Mutating an antibody against an Enterobacter winged helix-turn-helix protein

The target was a winged helix-turn-helix domain-containing protein from Enterobacter, possibly just one domain of it. Its site combined a helix and neighboring loops, with a mix of charged and nonpolar residues. All structures and changes in binding described here were predicted, and none was measured.

Target sequence: MKYLIDLTMLYEVDTGMIMINGEEESSIKLSNQAGRLLYELIINNGKTLDRDDLIKKVWEDHGFSGSSVSLNVAISEIRKAFRTLGCDPLLIKTIRGTERSPHNFPKA

Starting antibody Fv, numbered sequentially along each chain: VH: EVQLQESGPGLVKPSETLSLTCTVSGFSLSKYIISWVRQPPGKGLEWLGVMWKYGETDYNSVFKSRLTISKDNSKNQVSLKLSSVTAADTAVYYCARNKEKARVFLYWGQGTLVTVSS VL: DIVLTQSPDSLAVSLGERATINCRASESLNLDNIGYLHWFQQKPGQPPKLLIYRSSKRESGIPDRFSGSGSRTDFTLTISSLQAEDVAVYYCHQSLDEPLTFGGGTKVEIK

The predicted pose of the binder on its target:
Amino acid sequence: MKYLIDLTMLYEVDTGMIMINGEEESSIKLSNQAGRLLYELIINNGKTLDRDDLIKKVWEDHGFSGSSVSLNVAISEIRKAFRTLGCDPLLIKTIRGTERSPHNFPKA
Amino acid sequence: EVQLQESGPGLVKPSETLSLTCTVSGFSLSKYIISWVRQPPGKGLEWLGVMWKYGETDYNSVFKSRLTISKDNSKNQVSLKLSSVTAADTAVYYCARNKEKARVFLYWGQGTLVTVSS
Amino acid sequence: DIVLTQSPDSLAVSLGERATINCRASESLNLDNIGYLHWFQQKPGQPPKLLIYRSSKRESGIPDRFSGSGSRTDFTLTISSLQAEDVAVYYCHQSLDEPLTFGGGTKVEIK
């Protein structure tokens, strides 16, 4: 399953790979936690997401302990990947539970 | 055709604010990011910061307290303000745009020399 | 901050001979398998010109005598047969992490 991000990047859910559309050499593999977090943000585009729900879905439901620090680290990993590929880090808006994402992430 | 052109005063007095404009054509500022880079005479290149396409900025921490980058998409302009300048801020100032599919500077303005002198 | 150290600071090479420029990064520039190290040429009074991006990819319109290699912390720009128009200062540049940084430059002259 691939998702198109900002019309320029593809996210492949099964591998955790972010790549520039049409140029596989420009790809970055996310950690499992960052990849799952990005997936949750994509499928919940336009919704306010509870931080405790994200910790449950990304860590606890997969047998790991998670925390607010774990979540912040995963967010930072995603934003760093976006910056390196030249994608605006504001596409990943805060997940503090009070702000809707203003951007759509359509399937590729 | 992609073009960038820096403009502004060539001479700025110490303690005042350096103010530059990058005027672009051949592409939309709503779709591309612009960085500012400077080069003191006879020296290397320093990255100052970037204006992301949705309005976020990142600044080199060395300059962060004095630096503001802003843009006006309708005017095709990205602006640089550097406050409290000293002689160390004398440099050629460039604006630059990435390649379409990579964060790598491909298009540069011709640069504008700013001299800080009393 | 990622520091890029270029060597040598200057280099004199006979026409038609090979010029080799090294860039060493203070930390790995690889994210996964991609090195985020780029090479620019700059002639007096001109802005930098992109030669090589992401370690080894030659930009469109750049002569094939220019090549890049290396990974992680050690990168090399090679000019296989120096031409008169190659007299310039060459800079390495990293885009892996902000602040984006440049090497100190290597001046290439004809011997």
């Amino acid at each position: 399953m691939k998702y198109l991000i900002d019309l320029t990047m593809l996210y492949e859910v099964d591998t955790g790979m972010i790549m520039i559309n049409g140029e596989e050499e420009s790809s970055i593999k996310l950690s499992n936690q960052a990849g799952r977090l990005l997936y949750e943000l994509i499928i919940n585009n336009g919704k306010t997401l509870d931080r405790d729900d994200l910790i449950k879905k990304v860590w606890e439901d997969h047998g790991f302990s998670g925390s607010s620090v774990s979540l912040n680290v995963a967010i930072s990993e995603i934003r760093k990947a976006f910056r390196t590929l030249g994608c605006d880090p504001l596409l990943i808006k805060t997940i503090r539970g009070t702000e809707r994402s203003p951007h759509n992430f359509p399937k590729a | 055709e992609v073009q960038l052109q820096e403009s502004g005063p060539g001479l700025v007095k110490p303690s005042e604010t350096l103010s530059l404009t990058c005027t672009v054509s051949g592409f939309s500022l709503s779709k591309y990011i612009i960085s500012w880079v400077r080069q003191p005479p006879g020296k290397g290149l320093e990255w100052l910061g970037v204006m992301w396409k949705y309005g976020e900025t990142d600044y080199n921490s060395v300059f962060k307290s004095r630096l503001t980058i802003s843009k006006d998409n309708s005017k095709n302009q990205v602006s640089l303000k550097l406050s409290s300048v000293t002689a160390a801020d004398t440099a050629v100032y460039y604006c630059a745009r990435n390649k379409e599919k990579a964060r790598v500077f491909l298009y540069w303005g011709q640069g504008t020399l700013v001299t800080v002198s009393s | 901050d990622i520091v890029l150290t270029q060597s040598p600071d200057s280099l004199a090479v006979s026409l038609g001979e090979r010029a080799t420029i090294n860039c060493r990064a203070s930390e790995s520039l690889n994210l996964d398998n991609i090195g985020y190290l780029h090479w620019f040429q700059q002639k007096p009074g001109q802005p930098p010109k992109l030669l090589i991006y992401r370690s080894s990819k030659r930009e469109s319109g750049i002569p094939d005598r220019f090549s890049g290699s290396g990974s992680r912390t050690d990168f090399t720009l090679t000019i296989s047969s120096l031409q008169a128009e190659d007299v310039a200062v060459y800079y390495c540049h990293q885009s892996l992490d902000e602040p984006l940084t440049f090497g100190g430059g290597t001046k290439v002259e004809i011997k």

At the start, heavy-chain Trp52 lay against target Arg83 and Gly86 through Pro89, while the light chain reached the target's loop from Glu23 to Ile28. Each step was compared with the best design so far, called the reference.

Step 1 combined heavy-chain Y54R and T57V with light-chain D32N and I34V. Tyr54 had hydrogen-bonded to target Asp6 and Asp88 and touched Leu91, and Thr57 had no steady contact. Asp32 had grazed target Met17 and Ser27, and Ile34 had touched Glu25. Predicted binding was stronger, and this design became the reference. Arg54 formed salt bridges with both target aspartates, Asn32 hydrogen-bonded to the Ser27 backbone, and Val34 met Ser26. Better charge pairing may have helped, but no single mutation could be credited.

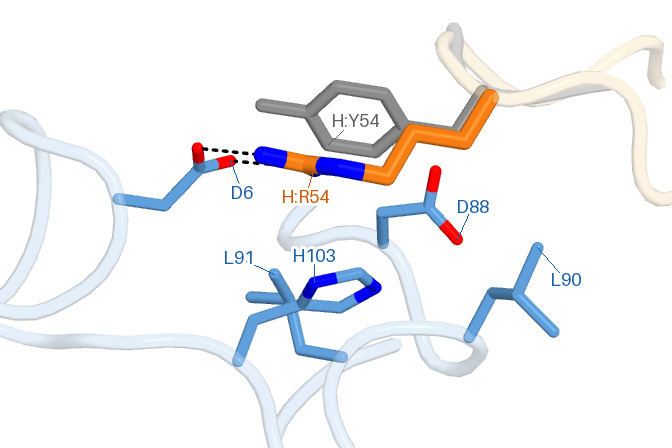
Heavy-chain Y54R near target Asp6, Asp88 and Leu91, with the old side chain gray, the new one orange and the target's residues blue. The close-ups each come from a single predicted structure, whose polar contacts are dashed; some don't hold up in repeat predictions, and the text doesn't count them.

Step 2 tried heavy-chain K31S and E56D with light-chain N33R and K57R. Glu56 had paired with target Arg83 while sitting near the like-charged Asp88, and Lys57 had paired with Glu25; the other two made no steady contact. Predicted binding was essentially unchanged, so the reference stayed. Arg57 preserved its salt bridge, while the shorter Asp56 touched target Leu90, perhaps shedding an attraction and a repulsion together.

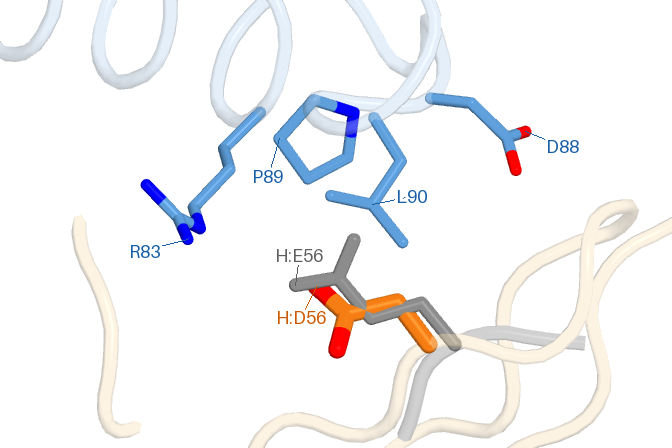
Heavy-chain E56D with target Arg83, Asp88, Pro89 and Leu90.

Step 3 made heavy-chain I33P, replacing an isoleucine with no steady target contact. It came out ahead in the prediction and became the reference. Pro33 only brushed target Gly86, but salt bridges appeared from heavy-chain Glu56 to target Arg79 and from light-chain Asp97 to target Lys80. Proline restricts the backbone, so it may have acted indirectly by positioning nearby loops.

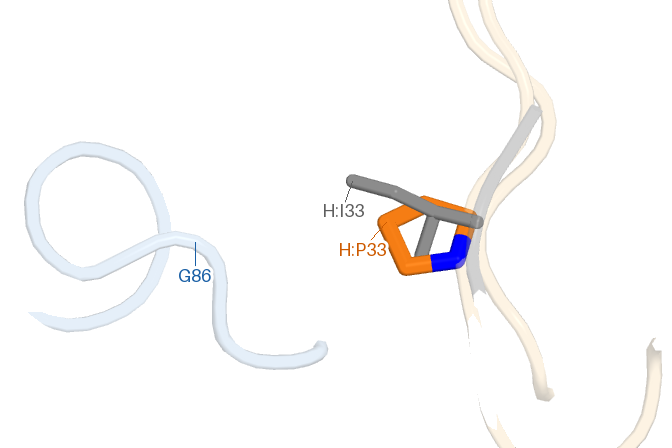
Heavy-chain I33P beside target Gly86.

In step 4, light-chain N32R replaced an asparagine hydrogen-bonded to target Ser27. The prediction hardly moved, and the mutation was not kept. Arg32 retained a bond to Ser27 and reached Met17, suggesting room for a longer polar side chain but little reward for it.

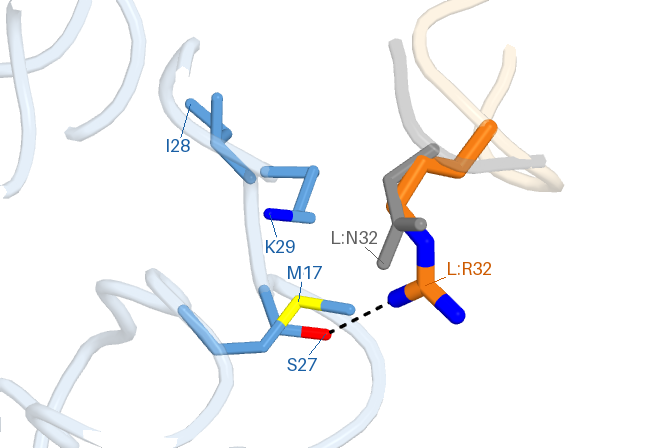
Light-chain N32R with target Met17, Ser27, Ile28 and Lys29.

Step 5 introduced light-chain Y36I. The tyrosine had hydrogen-bonded to the backbone of target Ser26 and rested against Thr84. This was computed to be unfavorable and was dropped. Ile36 made no steady contact, probably because it lacked both the reach and the hydroxyl needed to span those two parts of the target.

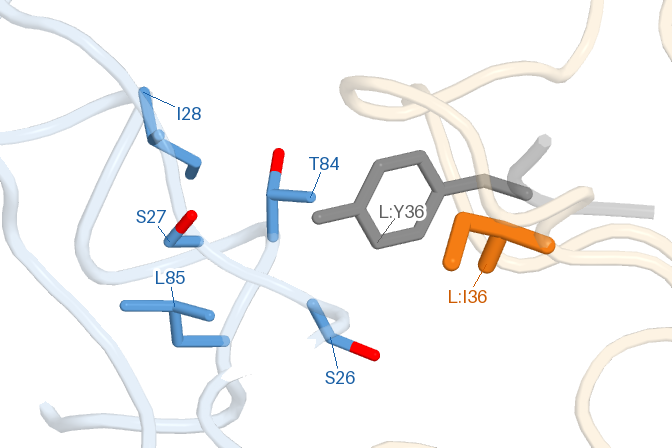
Light-chain Y36I with target Ser26 and Thr84.

Step 6 tested heavy-chain E56F, removing a glutamate that paired with target Arg79 and Arg83 but lay near Asp88. It brought neither a predicted gain nor a loss, and Glu56 stayed. Phe56 settled against target Pro89 and Leu90, and light-chain Glu98 picked up Arg83. These contacts, with relief from repulsion, may have offset the missing salt bridges.

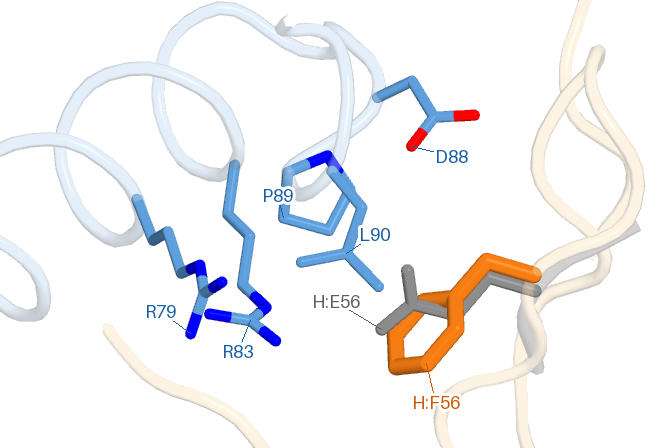
Heavy-chain E56F among target Arg79, Arg83, Asp88, Pro89 and Leu90.

Heavy-chain D58V, in step 7, replaced another salt-bridge partner of target Arg83. Predicted binding was weaker, so the aspartate was retained. Val58 made only glancing contact with Arg83, and heavy-chain Glu56 also lost both its salt bridges. Asp58 probably helped organize this cluster of charges, which a nonpolar valine could not do.

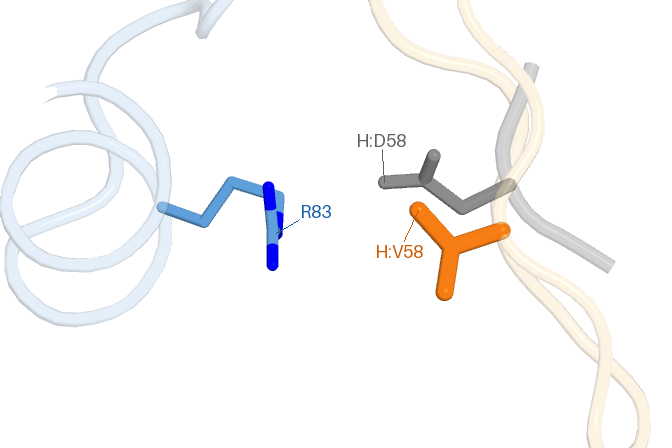
Heavy-chain D58V beside target Arg83.

Step 8 grouped heavy-chain P33V, R54S and K101Y with light-chain D97K. On the target, Pro33 had grazed Gly86, Arg54 had paired with Asp6 and Asp88, Lys101 had touched Ile20 and Glu23, and Asp97 had paired with Lys80. The result was a large predicted loss, and the set was discarded. Ser54 still hydrogen-bonded to Asp88, Tyr101 shifted to target Thr8, and Lys97 had no steady partner. Losing several salt bridges at once was a plausible cause.

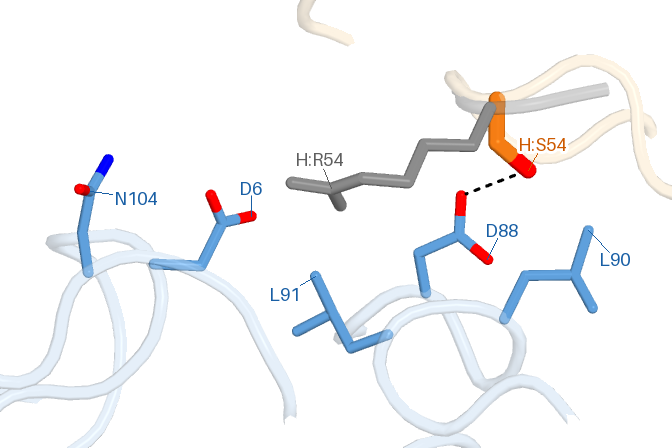
Heavy-chain R54S with target Asp6, Asp88, Leu90 and Leu91.

Step 9 made light-chain R54G, removing an arginine paired with target Glu23. The design came out level in the prediction and was not adopted. Gly54 made no steady contact, so that salt bridge appeared dispensable, perhaps because water competes well for exposed charges.

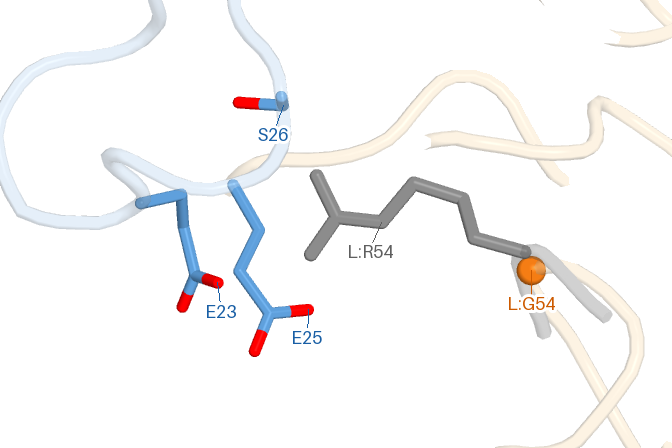
Light-chain R54G near target Glu23, Glu25 and Ser26.

Step 10 joined heavy-chain W52Y to light-chain N32Q, Y36W and K57W. Trp52 had covered target Arg83 and Gly86 through Pro89, while Asn32, Tyr36 and Lys57 had bonded to Ser27, Ser26 and Glu25, respectively. This combination was expected to hurt badly and was set aside. The antibody could not be placed reliably on the target, leaving no contacts to explain the result.

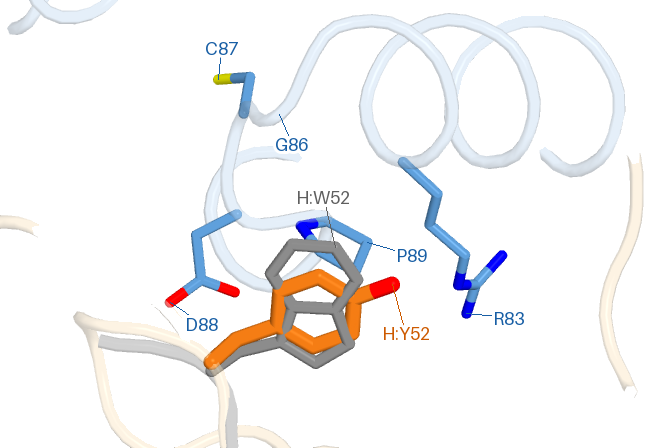
Heavy-chain W52Y with target Arg83, Gly86, Cys87, Asp88 and Pro89.

Step 11 comprised heavy-chain R54Y, D58E and A102V and light-chain V34I. Arg54 had paired with target Asp6 and Asp88, and Asp58 with Arg83; Ala102 had no steady contact, and Val34 had skimmed Glu25 and Ser26. The design fell far behind in the prediction, and the reference held. Tyr54 traded salt bridges for hydrogen bonding and packing, Glu58 still paired with Arg83, and Ile34 touched Ser26. The contacts did not account for so large a drop.

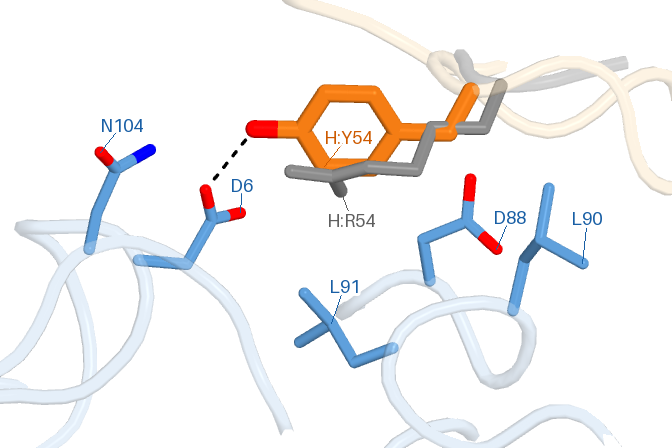
Heavy-chain R54Y with target Asp6, Asp88, Leu90 and Leu91.

In step 12, heavy-chain K101I changed a lysine lying against target Ile20 and Glu23. A predicted loss followed, and the lysine stayed. Ile101 touched the same two residues, suggesting that a positive charge or a flexible side chain near the acidic Glu23 mattered beyond contact alone.

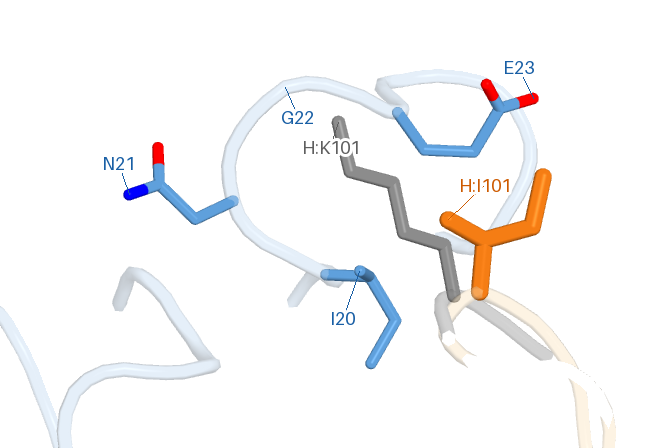
Heavy-chain K101I beside the target stretch from Ile20 to Glu23.

Step 13 paired heavy-chain P33Y and A102G with light-chain S95H and L96Y. Pro33 had brushed target Gly86, Ala102 had no steady partner, Ser95 had grazed Thr84, and Leu96 had bonded to Thr84 through its backbone. Predicted binding was much weaker, and none was kept. The Thr84 contacts survived and Tyr33 leaned on Gly86, so the cause was unclear, though altered loop shape was possible.

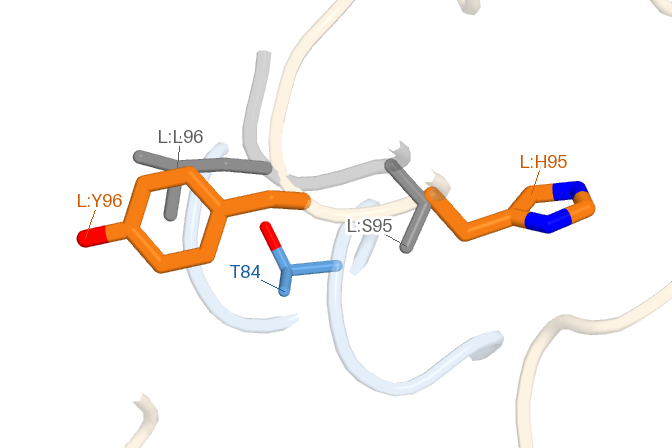
Light-chain L96Y and S95H beside target Thr84.

Step 14 applied heavy-chain P33A and R103S with light-chain Y36T and S95Y. Arg103 had hydrogen-bonded to the target's Arg83 backbone, and Tyr36 had linked Ser26 and Thr84; Pro33 and Ser95 had lightly touched Gly86 and Thr84, respectively. The set was computed to be strongly unfavorable and was dropped. Ser103 bonded to the backbone of target Thr84 and Gly86, but Ala33 and Thr36 made no steady contact. Losing Tyr36 probably contributed, as in step 5.

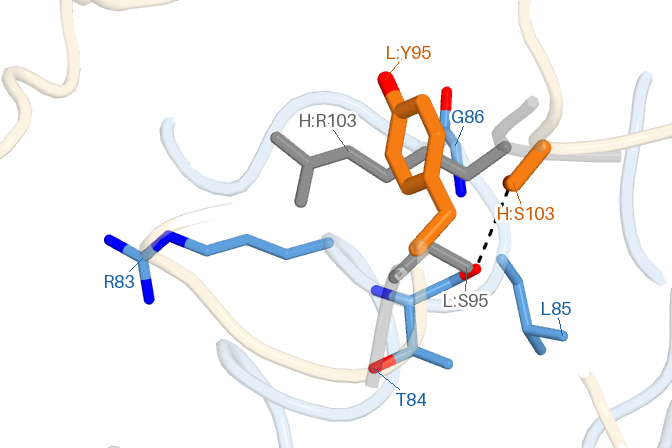
Heavy-chain R103S and light-chain S95Y with target Arg83 through Gly86.

Step 15 combined heavy-chain R54Y with light-chain N32D, S55T and K57R. Arg54 had paired with target Asp6 and Asp88, Asn32 had bonded to Ser27, and Lys57 had paired with Glu25; Ser55 had no steady contact. Predicted binding stayed about the same, as did the reference. Tyr54 hydrogen-bonded to both target aspartates, Asp32 reached the Lys29 backbone, and Arg57 kept Glu25. Tyrosine thus seemed tolerable here, making it unlikely to explain step 11 alone.

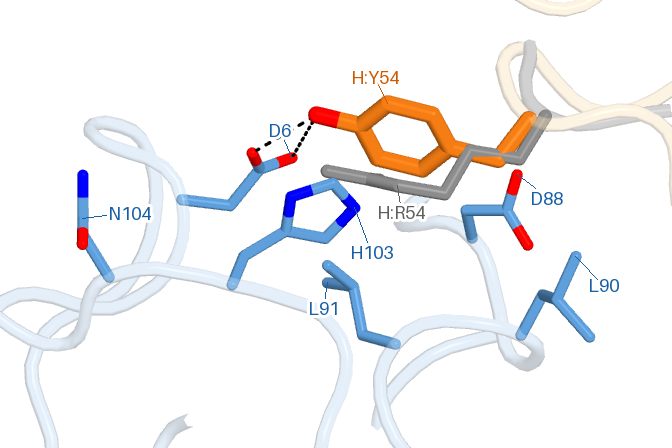
Heavy-chain R54Y near target Asp6, Asp88, Leu90, Leu91 and His103.

The best design came from step 3 and carried heavy-chain I33P, Y54R and T57V with light-chain D32N and I34V. Its predicted binding was far stronger than the starting antibody's, with moderate confidence in the modelled interface.

Final sequence: VH: EVQLQESGPGLVKPSETLSLTCTVSGFSLSKYPISWVRQPPGKGLEWLGVMWKRGEVDYNSVFKSRLTISKDNSKNQVSLKLSSVTAADTAVYYCARNKEKARVFLYWGQGTLVTVSS VL: DIVLTQSPDSLAVSLGERATINCRASESLNLNNVGYLHWFQQKPGQPPKLLIYRSSKRESGIPDRFSGSGSRTDFTLTISSLQAEDVAVYYCHQSLDEPLTFGGGTKVEIK

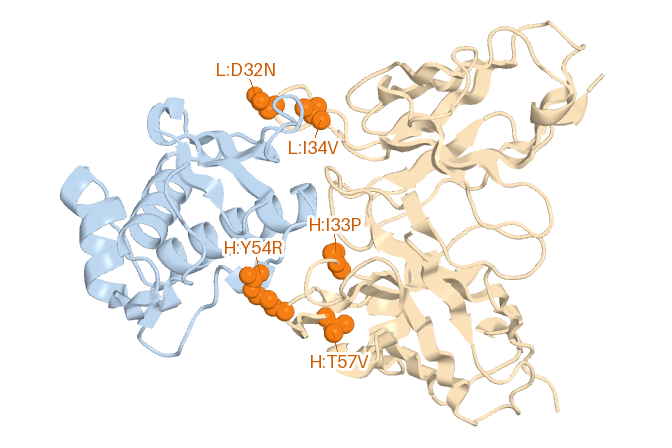
The whole final complex, with the target pale blue, the antibody pale orange and side chains that differ from the start as orange spheres.

For this target, the predictions favored heavy-chain proline at 33, aspartate at 58 facing target Arg83, and lysine at 101 near target Glu23, along with light-chain tyrosine at 36 spanning target Ser26 and Thr84. Heavy-chain 54 appeared to suit arginine or tyrosine, both long enough to bond to target Asp6 while packing on Leu91. Heavy-chain Trp52 and Arg103 also carried the modelled interface, although neither was tested alone. Heavy-chain 56 and light-chain 32 and 54 were more forgiving. The predictions argued against branched nonpolar replacements at heavy-chain 58 and 101 or light-chain 36, and against removing several salt bridges at once.